# Substitutions in a nanobody against a Rhodothermus marinus DNA-binding protein

The target is an excisionase-family DNA-binding domain protein from Rhodothermus marinus.

Target sequence: MLKAEKEQRLDPLLLTPREVCALLRIGRTTLWELRRRGLLRAVYVGRSPRFRREDVEQLVERLAVKSPIE

Starting nanobody, numbered sequentially: EVQLVESGGGLVQTGDSLRLSCAASGSDFPFLYMAWFRQAPGKQRELVARVFLDSPNSYADFAKVRFTISRDTAKQTVYLQMSSLRPEDTAVYYCAVFEGLRFYWGQGTQVTVSS

The two are predicted to dock like this:
Amino acid sequence: MLKAEKEQRLDPLLLTPREVCALLRIGRTTLWELRRRGLLRAVYVGRSPRFRREDVEQLVERLAVKSPIE
Amino acid sequence: EVQLVESGGGLVQTGDSLRLSCAASGSDFPFLYMAWFRQAPGKQRELVARVFLDSPNSYADFAKVRFTISRDTAKQTVYLQMSSLRPEDTAVYYCAVFEGLRFYWGQGTQVTVSS
Repeated sequence: MLKAEKEQRLDPLLLTPREVCALLRIGRTTLWELRRRGLLRAVYVGRSPRFRREDVEQLVERLAVKSPIE
Repeated sequence: EVQLVESGGGLVQTGDSLRLSCAASGSDFPFLYMAWFRQAPGKQRELVARVFLDSPNSYADFAKVRFTISRDTAKQTVYLQMSSLRPEDTAVYYCAVFEGLRFYWGQGTQVTVSS
């Protein structure tokens, strides 16, 4: 598991695990797999993981570049 | 079954404007990511512009001044307003949406810009 970035923001640019799951339409198990593989990194507010919106956006865009056109 | 219906492409002259539209359906929820990509003959597909959540829209460098992406969330429709078109903008333009860690693509609409 990669360590979370220490820079934190007090605005809507940080997402909870529930918000990430809702946005990507995935379950908690899939979110855990993304974290384990280093594809999405958490930052922490206390003991609570948060995800930078920028990092979620970059994950989505990386997937778009590698997706075949059908 | 996600479905994308693209329209608005065509043959135009250098300097003209075009507006592309893409209506997305087949999901019970609004798509969080909608985008336009393009692919010219012999080149790799490249992002043109995208809408993601309530974040500021993102544009490729070549599109920043001349193109504007917008979205009608109620209609699940994304638009690309292209202005000051140039022959190098000639490409097939693809609409894309993201759901469930997968991308879905339209069949593409041809934009051809003559000198």

All structures and binding effects described here are computed, not measured.

## E to D at position 99

Does a shorter acid serve in CDR3? The mutant scores below the template, the best design so far, which is kept. Binder E99 forms a salt bridge with target R25. D keeps the charge with less reach, but its placement is too uncertain to show whether reach matters.

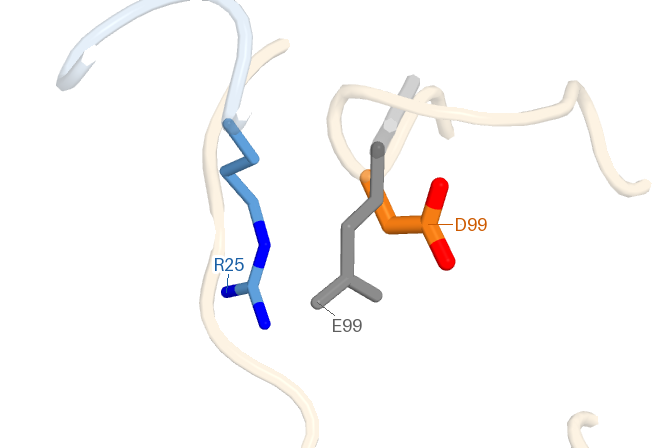
E to D at position 99 beside target R25, with the old side chain gray, the new orange and target residues blue. Dashes in these pictures mark polar contacts in a single prediction; the discussion ignores those that don't recur across predictions.

## L to N at position 101, R to Y at 102, F to Y at 103

Can CDR3 become more polar at its hydrophobic positions? Predicted affinity falls steeply. Binder L101 rests against target L24, I26, T30 and L34, and binder F103 against target V60, L63 and A64; binder R102 has no lasting partner. The mutant cannot be placed reliably, though burying polar groups on these surfaces is a plausible cost.

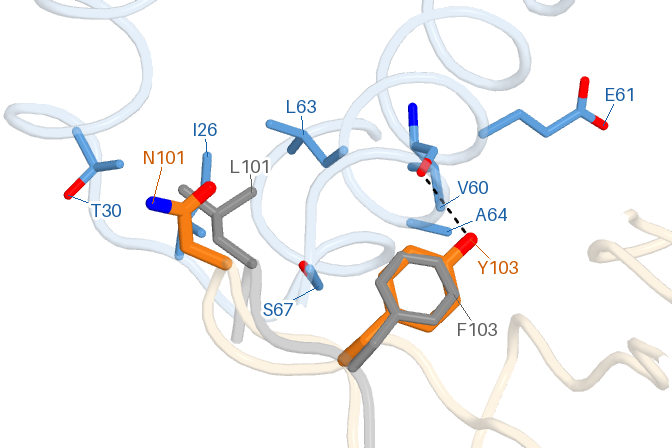
The substitutions at 101 and 103, with target I26, T30, V60 and L63.

## L to F at position 32

What does a larger CDR1 side chain bring? Predicted affinity is essentially unchanged, and the template stays. Binder L32 touches target L23, while F also reaches L24 and V60. Elsewhere, binder Y33 gains a hydrogen bond to target E61 and binder S55 loses one to target E57, so the changes may cancel.

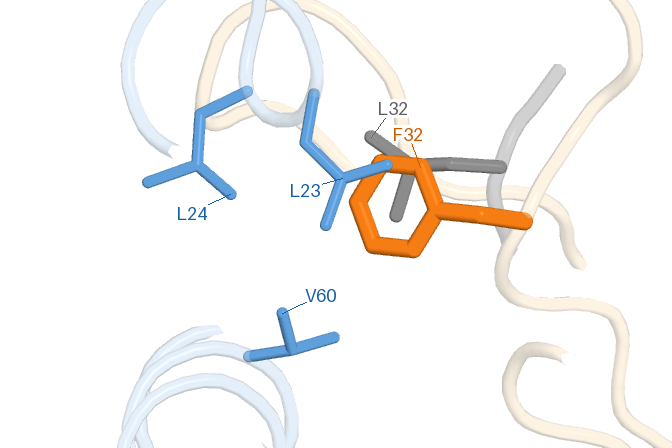
L to F at position 32, with target L23, L24 and V60.

## F to L at position 98, E to D at 99

What if two neighbors shrink together? The pair is predicted to improve binding and becomes the template. Binder L98 keeps the ring's contacts with target L24 and V60 but gives up L63, and binder D99 still pairs with target R25. Since D99 alone was disfavored, L98 makes the difference here, perhaps by letting the loop settle more easily.

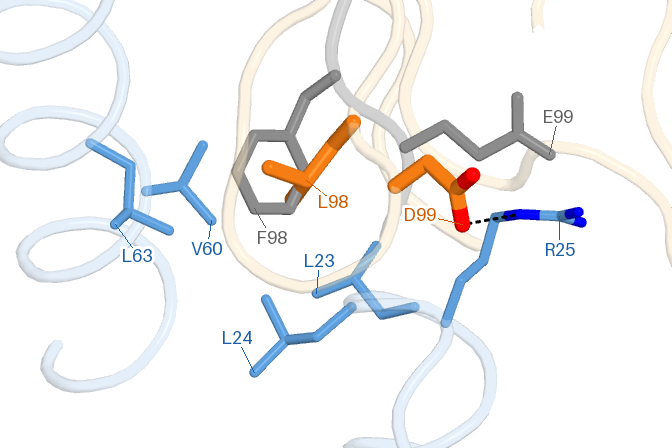
The substitutions at 98 and 99, with target L24, R25, V60 and L63.

## G to N at position 100, L to K at 101

Will the tip of CDR3 accept an amide and a charge? The calculation strongly disfavors them. Binder G100 makes backbone hydrogen bonds with target L24 and R25, and binder L101 fills the neighboring hydrophobic patch. No dependable arrangement emerges for the mutant. Losing glycine's flexibility or burying lysine's charge could each be responsible.

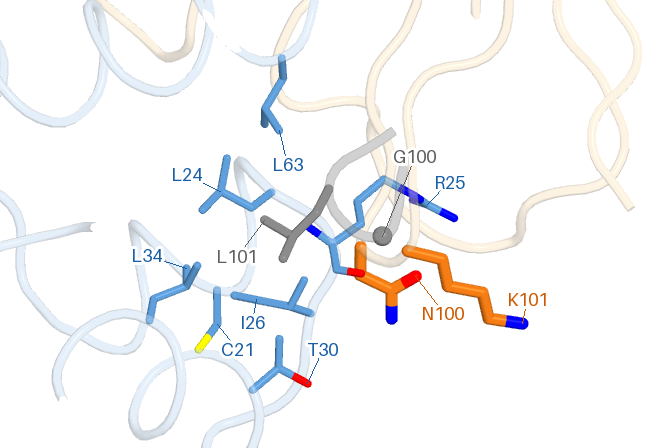
The substitutions at 100 and 101, overlaid on the earlier pose, with target L24, R25, I26 and L34.

## F to Q at position 31, F to A at 52, F to N at 103

Are these rings dispensable? Removing them is predicted to destabilize the complex severely. Binder F31 lies against target R25, binder F52 against target L23, R53 and E57, and binder F103 against target V60, L63 and A64. Lost nonpolar surface is a likely cause, but the mutant's position is unresolved and no single substitution can be blamed.

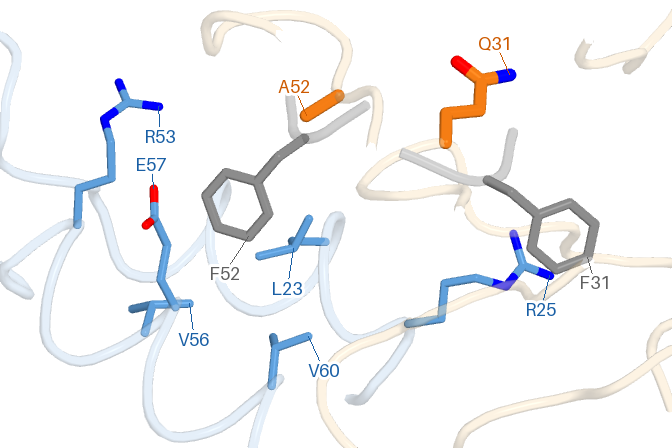
The substitutions at 31 and 52, overlaid on the earlier pose, with target L23, R25, R53 and E57.

## S to W at position 27, F to D at 29, R to Y at 50

What happens when charges are redistributed? The mutant scores level with the template, which is retained. Binder D29 forms a salt bridge with target R25 in place of a backbone hydrogen bond, while binder Y50 reduces a salt bridge with target E57 to a hydrogen bond. Binder W27, like the serine, only grazes target R25, and binder P30 and F31 lose hold of it. The gains and losses seem to balance.

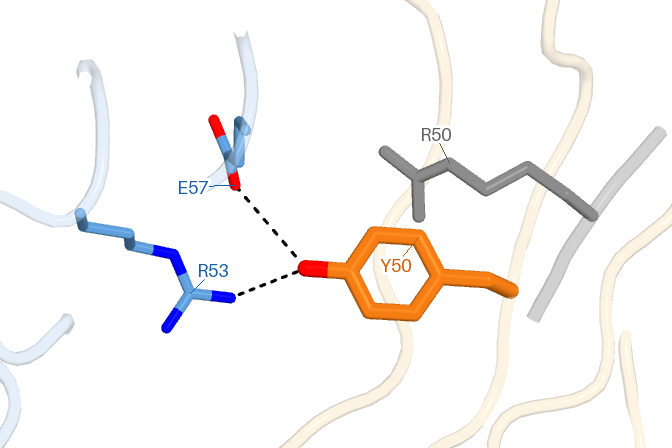
R to Y at position 50, with target R53 and E57.

## S to F at position 55, R to S at 102

How does trading a small residue and a large one at separate sites fare? It is predicted to impair binding. Binder S55 hydrogen-bonds to target R53, whereas binder R102 only brushes target S67. Phenylalanine lacks the hydroxyl for that bond, a possible explanation, although the new geometry is uncertain.

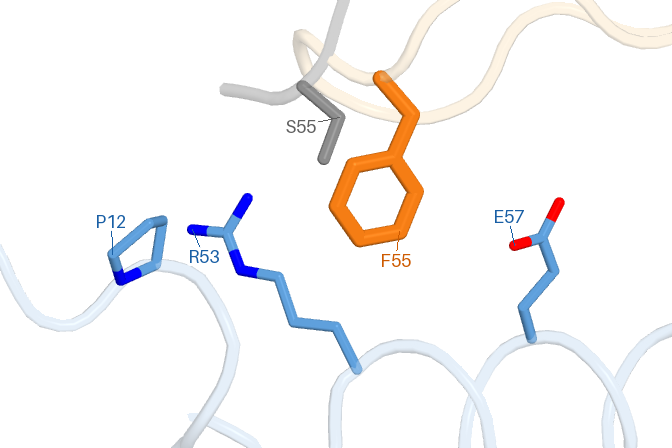
S to F at position 55, with target P12, R53 and E57.

## F to Y at position 52, D to E at 54, L to F at 101

Are conservative substitutions tolerated? These score far below the template. Binder F52 and L101 both sit against the target, while binder D54 has no steady contact. An added hydroxyl at 52 or a rigid ring at 101 might fit poorly, but without a trustworthy model of the complex the cause remains open.

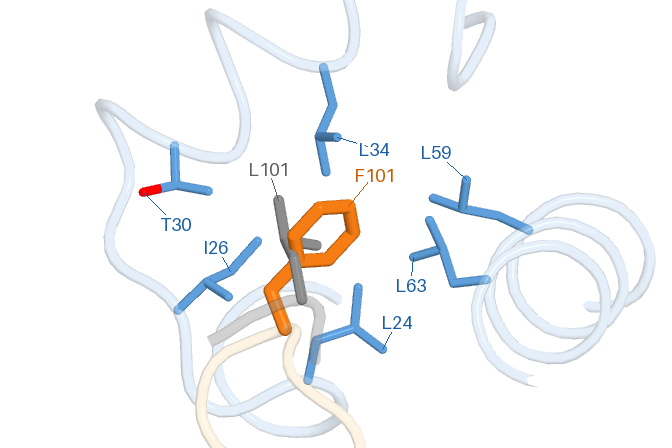
L to F at position 101, with target L24, I26, L34 and L63.

## L to F at position 32

How does this ring behave alongside binder L98 and D99? Predicted affinity falls. Binder F32 keeps target L23 and exchanges A22 for L24, without reaching V60. Binder F31 and L53 lose contacts, and binder F103 loses a backbone hydrogen bond to target S67, suggesting that the ring disturbs the fit here.

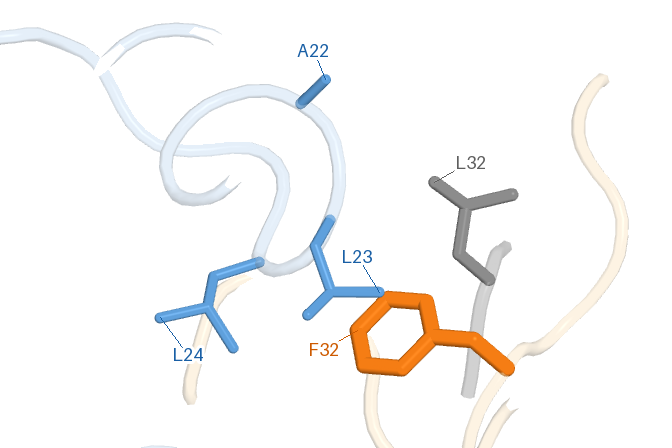
L to F at position 32, with target A22, L23 and L24.

## D to G at position 54, L to F at 98

Does a glycine in CDR2 go well with the original ring at 98? The calculation disfavors the pair, and its placement is doubtful. Binder D54 has no regular partner, while binder L98 touches target L24 and V60. The mutant recreates the previously disfavored F98 and D99 combination, although the glycine may also contribute.

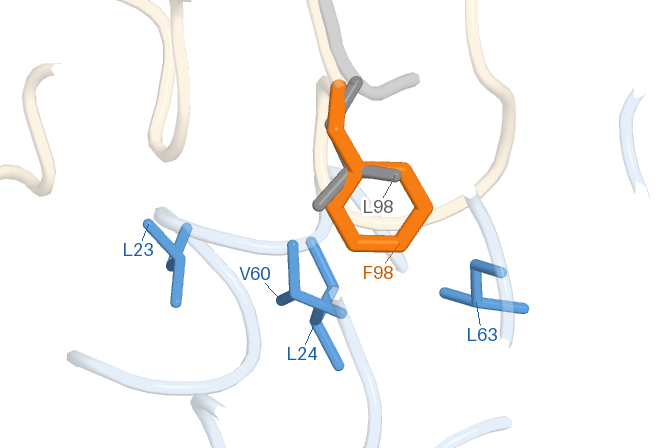
L to F at position 98, overlaid on the earlier pose, with target L23, L24, V60 and L63.

## D to T at position 28, F to E at 29, L to F at 32

What if CDR1 changes more broadly? Predicted affinity rises sharply, and this mutant becomes the template. Binder F32 leaves target A22 and spans L23, L24, V56 and V60. Binder E29 keeps the backbone hydrogen bond to target R25, and position 28 still makes no lasting contact. Binder R50 also switches its salt bridge from target E57 to E61. Because F32 alone never helped, its neighbors may let it seat better, but their contributions cannot be separated.

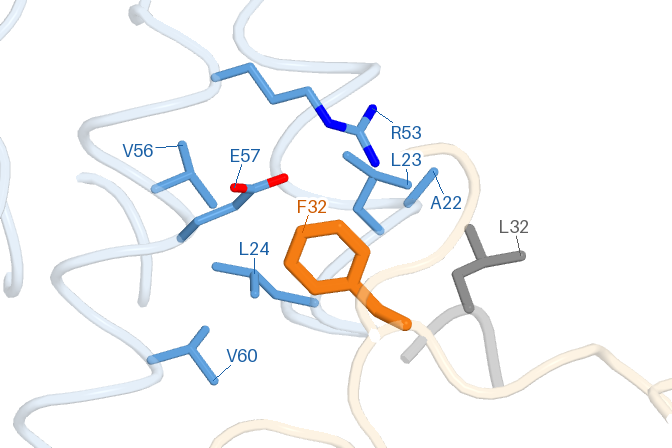
L to F at position 32, with target L23, L24, V56 and V60.

## L to W at position 98

Is there room for tryptophan? It is predicted to impair binding greatly. Binder L98 touches target V60; W instead meets L24 and L63 and hydrogen-bonds to the L24 backbone. Meanwhile, binder L101 loses target L24 and L34, and binder F52 loses target E61. The bulky ring apparently gains contacts at its neighbors' expense.

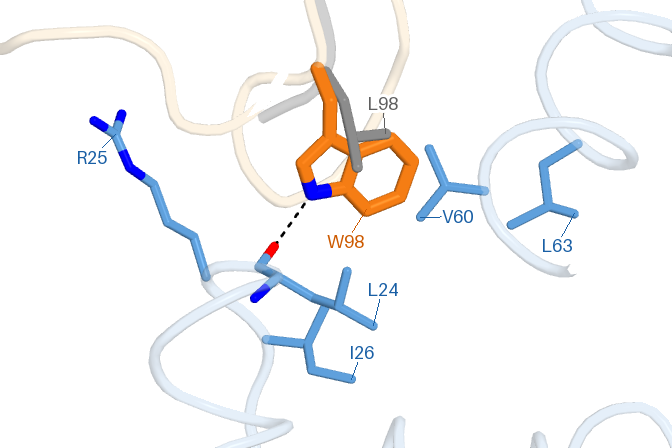
L to W at position 98, with target L24, V60 and L63.

## F to I at position 103

Can a branched side chain replace this ring? The substitution is predicted to stabilize the complex and joins the template. Binder I103 gives up target V60 but keeps L63, A64 and S67, and binder L101 gains target L63. Isoleucine stays nonpolar while probably leaving its neighbor more room.

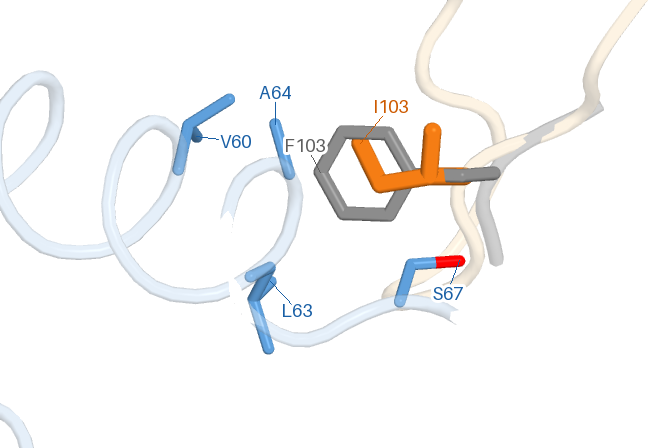
F to I at position 103, with target V60, L63, A64 and S67.

## F to H at position 52

Would a polar ring suit the nearby glutamates? The mutant scores far below the template. Binder F52 lies across target E57, V60 and E61, whereas H retains only E57. This site appears to need broad nonpolar coverage despite the surrounding charges.

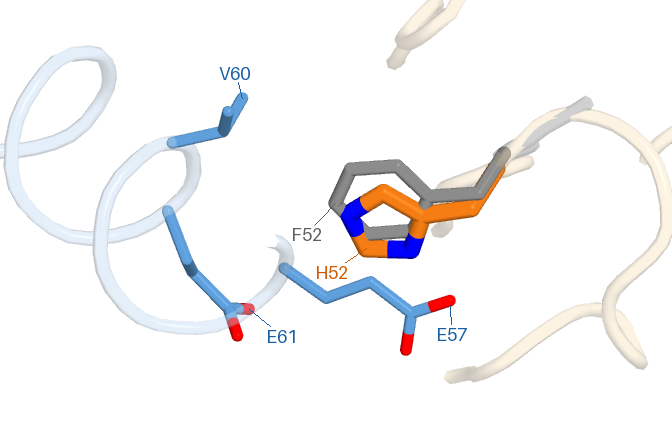
F to H at position 52, with target E57, V60 and E61.

## S to N at position 27, F to E at 31

Does CDR1 benefit from an amide and another acid? The calculation heavily disfavors them. Binder S27 hydrogen-bonds to target R25, which binder F31 only skims. The mutant's placement is unreliable, and these light contacts do not explain so large a drop.

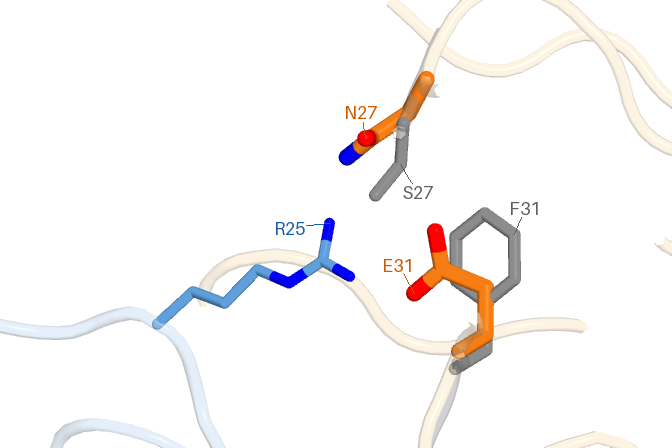
The substitutions at 27 and 31, with target R25.

## What the predictions favor

The best design carries binder T28, E29, F32, L98, D99 and I103. It scores far above the start, with a confidently modelled interface.

Final nanobody: EVQLVESGGGLVQTGDSLRLSCAASGSTEPFFYMAWFRQAPGKQRELVARVFLDSPNSYADFAKVRFTISRDTAKQTVYLQMSSLRPEDTAVYYCAVLDGLRIYWGQGTQVTVSS

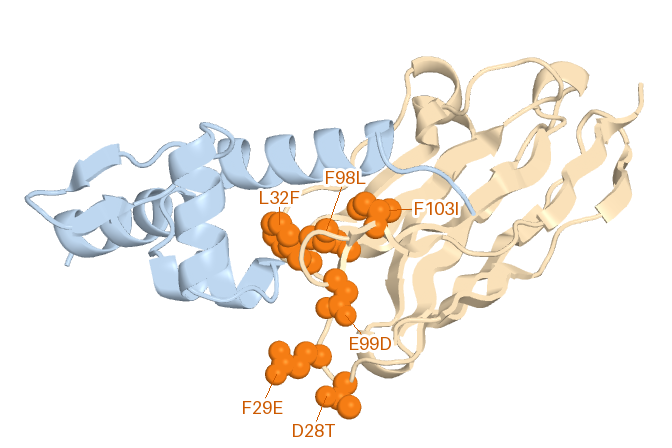
The final complex, target pale blue and binder pale orange, with side chains that differ from the start as orange spheres.

The predictions favor well-fitted nonpolar side chains against the target's hydrophobic surface: binder L98 at target V60, L101 at target L24, I26, L34 and L63, and I103 at target L63 and A64. They favor F52 across target E57, V60 and E61, and F32 over target L23, L24, V56 and V60, the latter only in company with T28 and E29.

Polar contacts surround this core. Target R25 pairs with binder D99 and hydrogen-bonds to CDR1, while binder G100 bonds to the target L24 backbone. Binder R50 pairs with target E61, and binder S55 bonds to target R53 and E57. Framework R45, Y94 and W105 hold the target's tail around S67 to I69.

The calculation argues against bulky rings at 98 and histidine at 52. Polar residues at 101 or 103, and replacement of G100 or S55, also look unfavorable, though that evidence comes only from combined substitutions.